# Shaping a minibinder against GABARAPL1

The target is gamma-aminobutyric acid receptor-associated protein-like 1 (GABARAPL1): MKFQYKEDHPFEYRKKEGEKIRKKYPDRVPVIVEKAPKARVPDLDKRKYLVPSDLTVGQFYFLIRKRIHLRPEDALFFFVNNTIPPTSATMGQLYEDNHEEDYFLYVAYSDESVYGK

The starting design is a 93-residue minibinder: SDDDREWLQDIMDNIIVRVLLMIAGAESGEDFEKAIAFAKESEEKEEDEDVRRVARRLREGVRRKAVAAEGKELAEAKRILKAEVDEVREEFQ

This is the structural model for those sequences.
């Protein structure tokens, strides 16, 4: 999946930041959240988030929905490595399984259940 | 620094959202104590003064509104407590 954050910041910068934050806040995980290509939902006003490890994916959905002002009937899907994560998973487990070498977890969101569609 | 301020705002937002979700998920008035306890724990363990202030504001406000909502139907009590948390969110957003 393609993330603008990686285009804007070189790998060494991202890795230093990710390592520092993981050390400073060991009970939290750094997450990059971006709109998937062609998604028909509002953009977020920021991409970089610090999230409690014990927050569930479903609870993180709620946070993002509030931030982009979605109506209850509007669909929202997260994608991690082109896969929709289970809502009962914790963000800490999702991070452990899917963080990149820069120590960030990358999450795309869309109104469609297929990435890039 | 500016990066630390952004991270601290996220920590504050996460505390607020967690309290809101605990209130929304409550099955009885007794479950509101879980949200108050979480806010108290957050107040005690966070080092940043602004984060502690958010947690304290939540603990105090939710406690006060929970007392005021005693005897009300669960749905009405949730509306009252949710409105208090929303006020805190606006204050710190």
């Amino acid at each position: 999946m393609k993330f603008q954050y990686k285009e804007d910041h070189p790998f060494e910068y991202r890795k230093k930041e990710g390592e520092k934050i993981r050390k400073k806040y060991p009970d939290r995980v750094p997450v990059i959240v971006e709109k998937a290509p062609k998604a028909r939902v509002p953009d977020l006003d920021k991409r970089k988030y610090l999230v409690p490890s014990d927050l569930t994916v479903g609870q993180f959905y709620f946070l993002i929905r509030k931030r982009i002002h979605l109506r209850p009937e509007d669909a929202l899907f997260f994608f991690v490595n082109n896969t929709i994560p289970p809502t009962s998973a914790t963000m800490g487990q999702l991070y452990e399984d899917n963080h990149e070498e820069d120590y960030f977890l990358y999450v795309a969101y869309s109104d469609e259940s297929v990435y890039g569609k | 620094s500016d990066d630390d301020r952004e991270w601290l705002q996220d920590i504050m937002d996460n505390i607020i959202v967690r309290v809101l979700l605990m209130i929304a998920g409550a099955e009885s008035g007794e479950d509101f104590e879980k949200a108050i306890a979480f806010a108290k724990e957050s107040e005690e363990k966070e080092e940043d003064e602004d984060v502690r202030r958010v947690a304290r504001r939540l603990r105090e406000g939710v406690r006060r509104k929970a007392v005021a909502a005693e005897g009300k139907e669960l749905a009405e009590a949730k509306r009252i407590l949710k409105a208090e948390v929303d006020e805190v969110r606006e204050e710190f957003q």

The site on the target combines hydrophobic and charged surfaces. Tyr49, Leu50 and Pro52 lie along a strand, with Ile21 and Tyr25 on one side and Leu55, Phe62 and Leu63 on the other. Around them stand the basic Arg28, Lys46, Lys48, Lys66 and Arg67 and the acidic Glu17 and Asp54. The binder lays helix 1 across this surface, with helix 4 and a loop at the edges.

All structures and binding outcomes here are computed, and none comes from a laboratory measurement. Each mutant carries one mutation in the binder and is compared with the running best, initially the starting design.

## Helix 1 and the surface beneath it

What happens when p.Trp7Val shrinks a large aromatic side chain early in helix 1? Predicted binding is about the same, and the starting design stays. Tryptophan lies against the target's Glu17, Ile21, Lys48, Tyr49 and Leu50, whereas valine reaches only Tyr25 and Leu50, both of which the binder's Ile11 now gives up. The contacts do not explain why these losses cost so little.

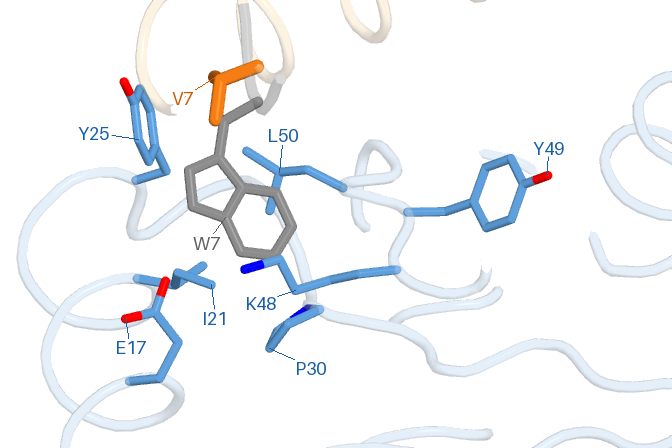
The p.Trp7Val mutation, with the old side chain gray, the new one orange, and target residues including Ile21, Tyr25 and Leu50 blue. Each close-up shows one of several predicted models, with close polar atoms joined by dashes; only those that persist from model to model count as bonds in the text.

How does p.Arg18Glu, a charge reversal later in the same helix, fare? The mutant is predicted to bind worse. Arginine forms a salt bridge with the target's Asp54 and rests on Leu55, while the glutamate mutant cannot be placed with confidence. Losing that charge pair is a plausible cause.

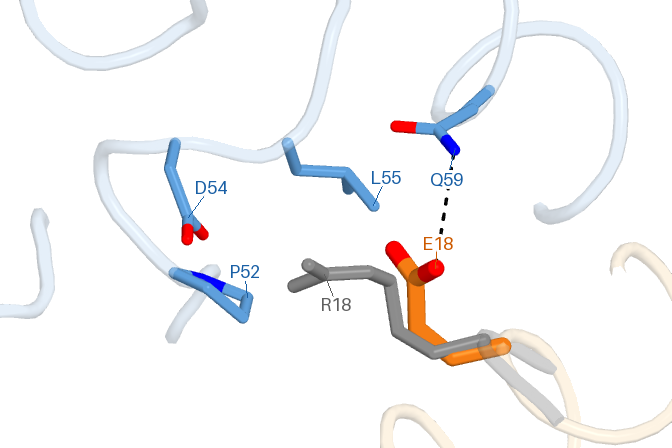
The p.Arg18Glu mutation beside the target's Pro52, Asp54, Leu55 and Gln59.

What comes of putting a ring in the middle of helix 1 with p.Ile11Tyr? Predicted binding is much weaker. Isoleucine nestles among the target's Tyr25, Arg28 and Leu50, and with tyrosine the model finds no reliable arrangement. The space probably suits a compact hydrophobic group better than a long ring with a polar tip.

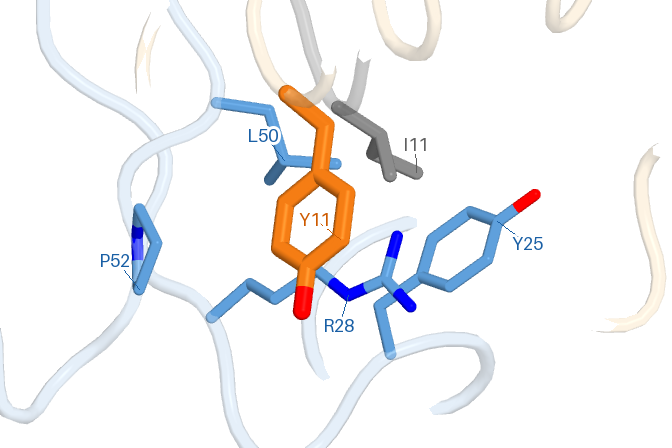
The p.Ile11Tyr mutation among the target's Tyr25, Arg28, Leu50 and Pro52.

## Helix 4 and the target's helical edge

What does p.Arg89Phe do by exchanging a charge for a ring in helix 4? Predicted binding is stronger, and this mutant becomes the running best. Arginine presses against the target's Lys66, bringing like charges together. Phenylalanine keeps that contact and also reaches the target's Leu63, so relief of repulsion and added hydrophobic burial may both contribute. Elsewhere, the binder's Asp86 gains a salt bridge to target Lys66, and the binder's Glu6 settles against target Lys48.

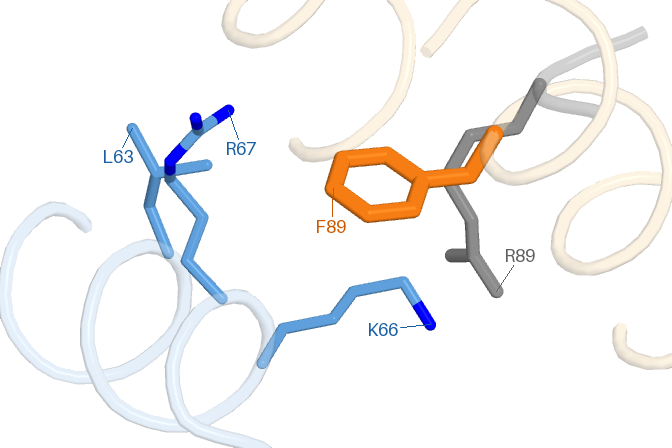
The p.Arg89Phe mutation with the target's Leu63, Lys66 and Arg67.

## Around the target's strands

How does helix 1 respond when p.Asp10Trp replaces a small acid with the largest side chain? Predicted binding is sharply reduced. Aspartate pairs with the target's Lys46, touches Tyr49 and Leu50, and hydrogen-bonds to the Leu50 backbone. The mutant yields no trustworthy bound structure, perhaps because an indole cannot fit so close to the strand.

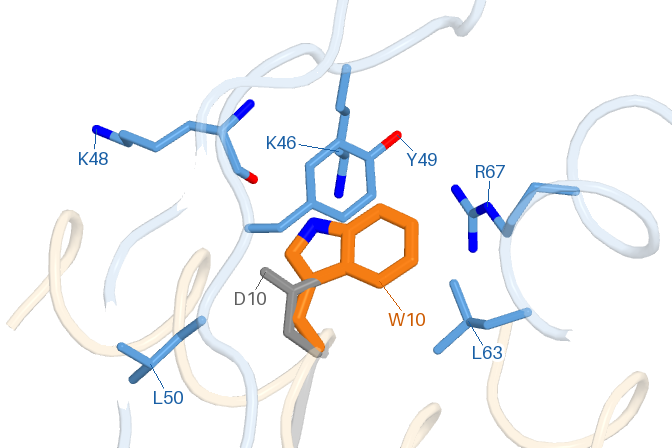
The p.Asp10Trp mutation near target residues including Lys46, Tyr49 and Leu50.

Does it matter which aromatic residue sits early in helix 1, as in p.Trp7Tyr? Predicted binding is essentially unchanged, so tryptophan remains. Tyrosine keeps the target's Ile21, Lys48 and Leu50, trades Tyr49 for Tyr25, and hydrogen-bonds to Glu17. Meanwhile the binder's Glu6 loses its packing and salt bridge with target Lys48. Gains and losses may cancel, although the valine result suggests that this position is simply tolerant.

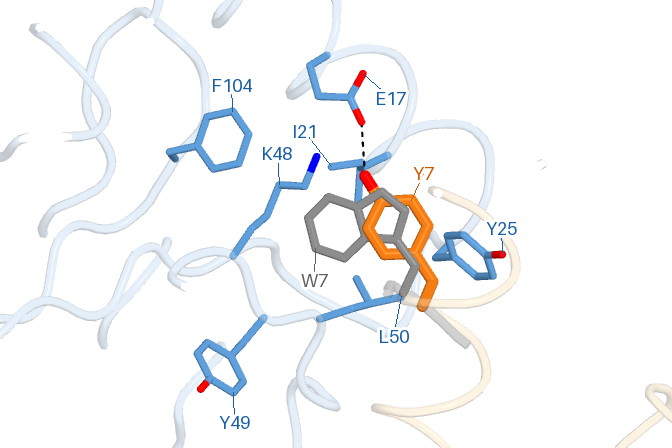
The p.Trp7Tyr mutation amid target residues including Glu17, Ile21, Tyr25 and Lys48.

What if p.Glu46Asp shortens an acid in a binder loop? The mutant is predicted to bind worse. Glutamate makes a salt bridge with the target's Arg28, but aspartate holds no lasting contact, and the binder's Glu6 again lets go of target Lys48. Since the charge is the same, the likely problem is reach: aspartate is one methylene group shorter.

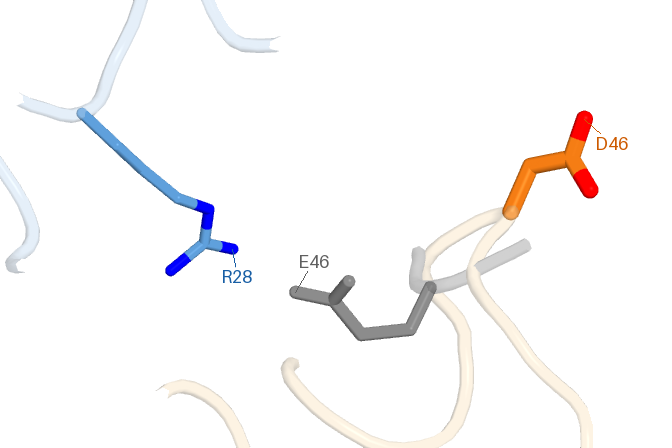
The p.Glu46Asp mutation and the target's Arg28.

Back in helix 1, what is the effect of p.Asp10Pro? Predicted binding is weaker. Proline still touches the target's Tyr49 but lacks the Lys46 salt bridge and both the packing and the backbone hydrogen bond at Leu50. Losing hold of Leu50 may be responsible, along with proline's tendency to distort a helix.

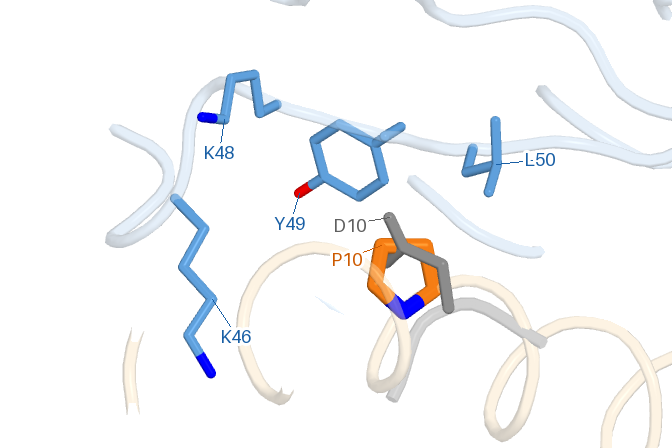
The p.Asp10Pro mutation alongside the target's Lys46, Lys48, Tyr49 and Leu50.

And p.Asp10Tyr, which offers a ring bearing a hydroxyl at the same position? This mutant is predicted to bind far worse. No dependable model of the complex emerges to show anything replacing aspartate's contacts. Tyrosine can form hydrogen bonds, but its hydroxyl probably lies too far out to meet the backbone of target Leu50, and its ring may crowd the strand.

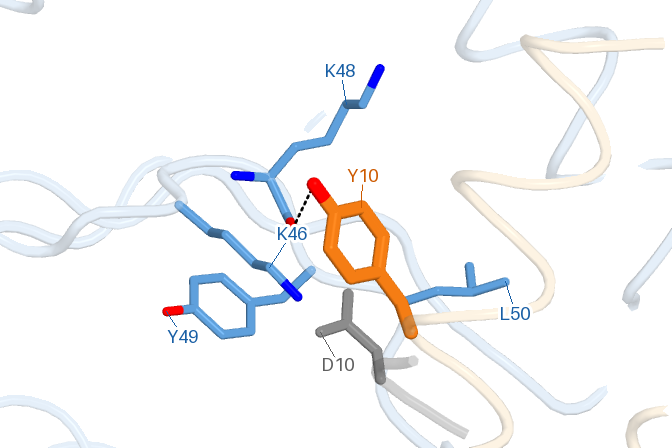
The p.Asp10Tyr mutation with the target's Lys46, Lys48, Tyr49 and Leu50.

## The far end of helix 1

How does a short hydrophobic side chain compare with a long basic one in p.Arg18Val? Predicted binding is reduced. Valine only grazes the target's Leu55 and Gln59, and the salt bridge to Asp54 is gone. Arginine seems to serve twice here, with a charged tip for the acid and a hydrocarbon stem for the leucine.

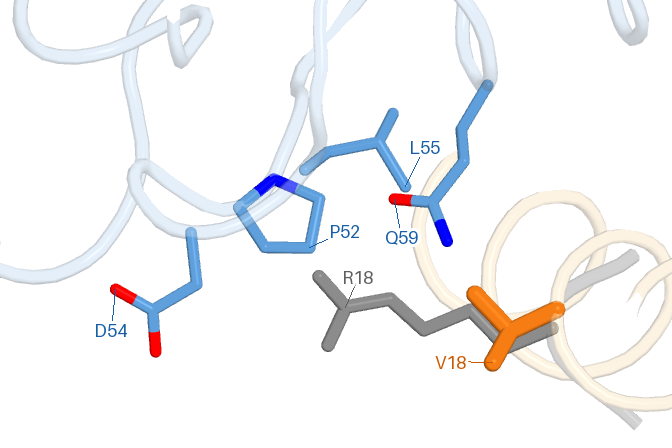
The p.Arg18Val mutation near the target's Pro52, Asp54, Leu55 and Gln59.

What about a neutral polar group there, with p.Arg18Asn? Predicted binding is again weaker. Like valine, asparagine merely brushes the target's Leu55 and Gln59 and makes no bridge to Asp54. Acidic, hydrophobic and polar replacements all fall short, which points to a need for arginine's positive charge, its length, or both.

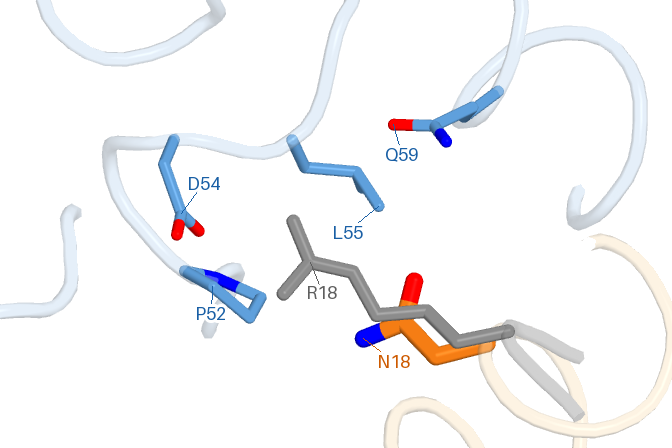
The p.Arg18Asn mutation beside the target's Pro52, Asp54, Leu55 and Gln59.

Two residues along, what follows from enlarging a side chain with p.Leu20Tyr? The mutant is predicted to bind worse. In the running best, leucine leans on both Phe62 and Lys66 of the target, whereas tyrosine keeps only Phe62. The rigid ring may be unable to engage both neighbors at once.

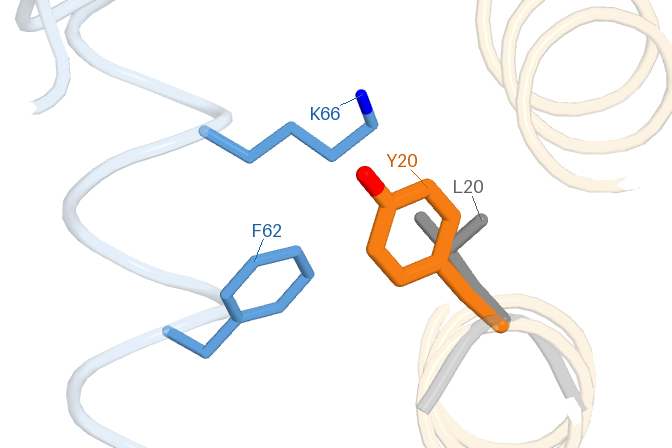
The p.Leu20Tyr mutation with the target's Phe62 and Lys66.

## The basic rim and the strand beside it

What does reversing a charge near the start of helix 1, p.Glu6Arg, bring? Predicted binding is reduced. Glutamate lies against the target's Lys46 and Lys48 and forms salt bridges with both, while arginine makes only glancing contact with Lys46. A positive side chain is presumably unwelcome beside these lysines.

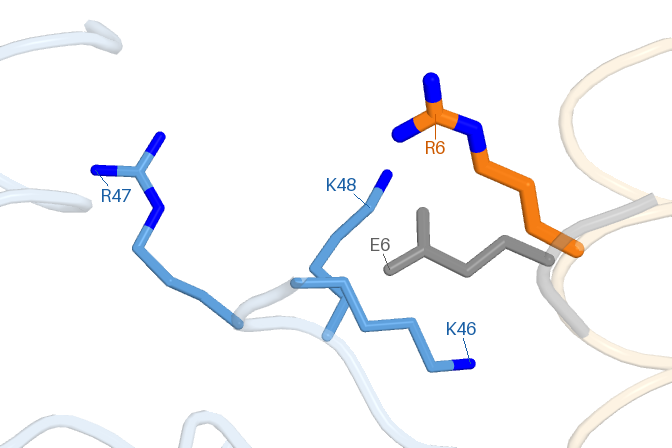
The p.Glu6Arg mutation next to the target's Lys46, Arg47 and Lys48.

Does changing the binder's last residue with p.Gln93His make a difference? It does: predicted binding is weaker. Glutamine hydrogen-bonds to the target's Arg67, which histidine scarcely reaches, and the binder's Glu6 also loses its packing against target Lys48. Histidine may be a poorer partner for this basic edge.

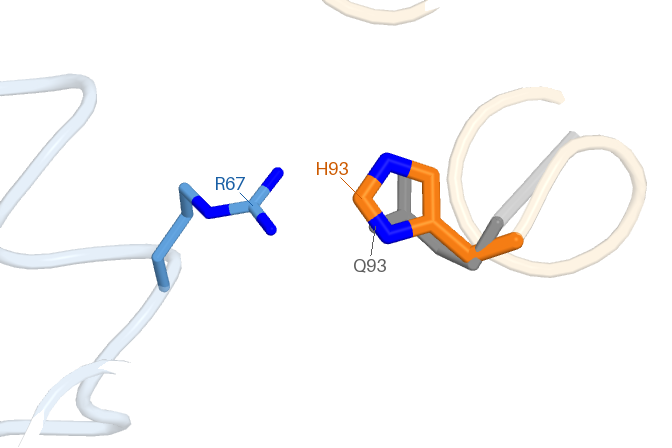
The p.Gln93His mutation and the target's Arg67.

How does a purely hydrophobic ring do in helix 1, with p.Asp10Phe? Predicted binding is much weaker. Phenylalanine's side chain can make neither aspartate's salt bridge to target Lys46 nor its hydrogen bond to target Leu50, and the mutant's placement is uncertain. Tryptophan, tyrosine and phenylalanine differ in polarity yet fare alike, which suggests that bulk is their shared problem.

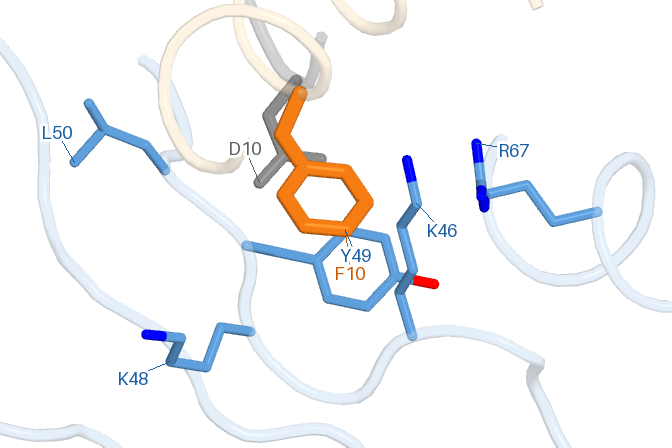
The p.Asp10Phe mutation near target residues including Lys46, Tyr49 and Leu50.

What if the chain ends in an acidic residue, through p.Gln93Glu? Predicted binding stays about level, and glutamine is kept. Glutamate gives up the hydrogen bond to the target's Arg67 and only skims His69. That bond alone therefore cannot account for the histidine result. A negative charge near a basic patch might compensate, but the contacts do not show this.

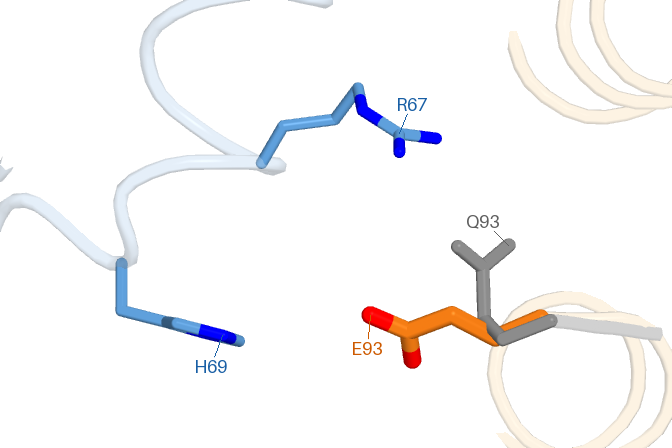
The p.Gln93Glu mutation with the target's Arg67 and His69.

## Along the binding face of helix 1

Where does a small, uncharged polar residue leave the design, with p.Asp10Ser? Predicted binding is improved, and the mutation joins p.Arg89Phe in the running best. Serine loses the salt bridge to the target's Lys46 but preserves the packing with Tyr49 and Leu50 and the hydrogen bond to the Leu50 backbone. The binder's Asp13 also gains contact with target Leu63. Taken together, the mutants at this position suggest that small size and the backbone bond matter more than charge.

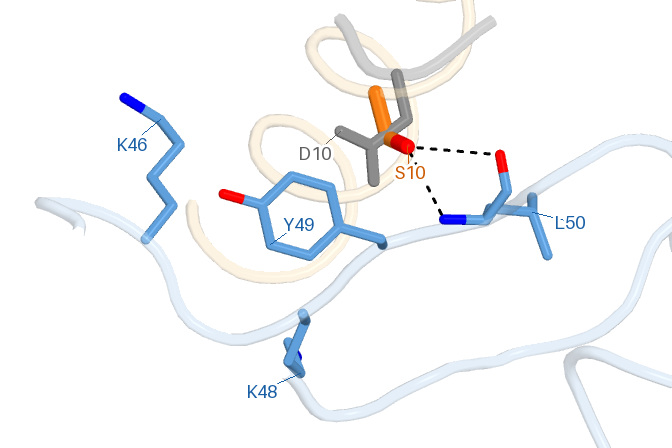
The p.Asp10Ser mutation alongside the target's Lys46, Lys48, Tyr49 and Leu50.

One helical turn later, what happens when p.Asn14Val swaps an amide for a hydrophobic group? The mutant is predicted to bind better and is carried forward as the running best. Asparagine hydrogen-bonds to the backbone of the target's Leu50 and sits against Pro52, and valine keeps only the Pro52 contact. No new contact explains the gain. Possibly a nonpolar group suits the proline ring, and the amide's hydrogen bond does not repay the cost of removing it from water.

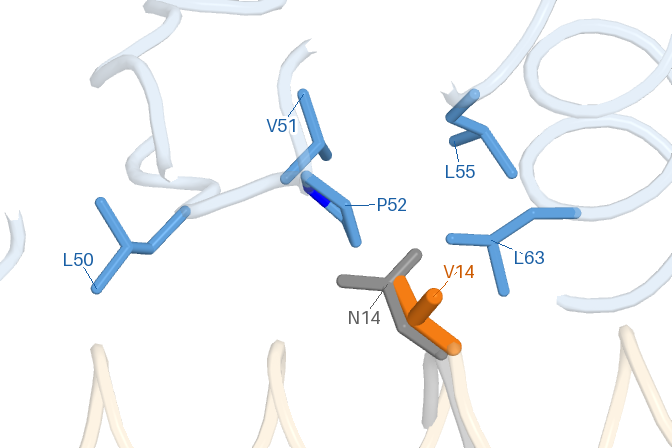
The p.Asn14Val mutation among target residues including Leu50, Val51 and Pro52.

What results when p.Leu20Glu puts an acid in place of a hydrophobic residue late in the helix? Predicted binding is practically unchanged, so the running best keeps leucine. Glutamate still rests on the target's Phe62 and replaces packing against Lys66 with a salt bridge, while the binder's Lys82 now sits near that same positive charge. These effects may offset each other. Unlike tyrosine, glutamate stays engaged with both target residues.

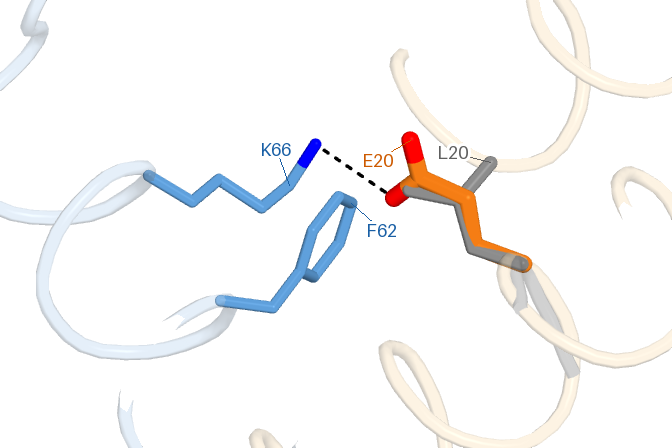
The p.Leu20Glu mutation beside the target's Phe62 and Lys66.

## The interface as a whole

The best design overall combines p.Asp10Ser, p.Asn14Val and p.Arg89Phe. It is predicted to bind far better than the starting design, and its interface is modelled with confidence.

Its sequence is: SDDDREWLQSIMDVIIVRVLLMIAGAESGEDFEKAIAFAKESEEKEEDEDVRRVARRLREGVRRKAVAAEGKELAEAKRILKAEVDEVFEEFQ

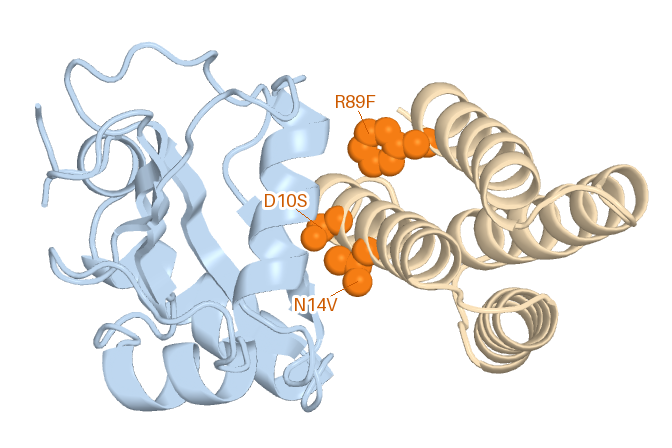
The final complex, with the target pale blue, the binder pale orange, and side chains that differ from the start as orange spheres.

The predictions favor a binder whose first helix covers the target's strand with closely fitting side chains. Binder position 10 does best with a small residue that hydrogen-bonds to the backbone of target Leu50, and positions 11 and 14 with compact, branched hydrophobic ones. The binder's Trp7 makes broad contact around target Ile21 and Leu50, though valine and tyrosine do about as well. The binder's Val17 and Leu21, neither of them varied, cover target Phe62. Nearby, position 20 suits leucine or glutamate, which also reach target Lys66, and position 89 prefers phenylalanine to arginine.

Around this core, the predictions favor complementary charges with enough reach: binder Glu6 for target Lys48, binder Glu46 for target Arg28, and binder Arg18 for target Asp54. The binder's Asp13 and Asp86 add modelled salt bridges to target Arg67 and Lys66, respectively, and its last position accepts glutamine or glutamate more readily than histidine. Aromatic rings at binder positions 10 and 11 are disfavored most strongly. The predictions also argue against proline at 10, tyrosine at 20, shorter side chains at 18 and 46, and arginine facing the target's lysines.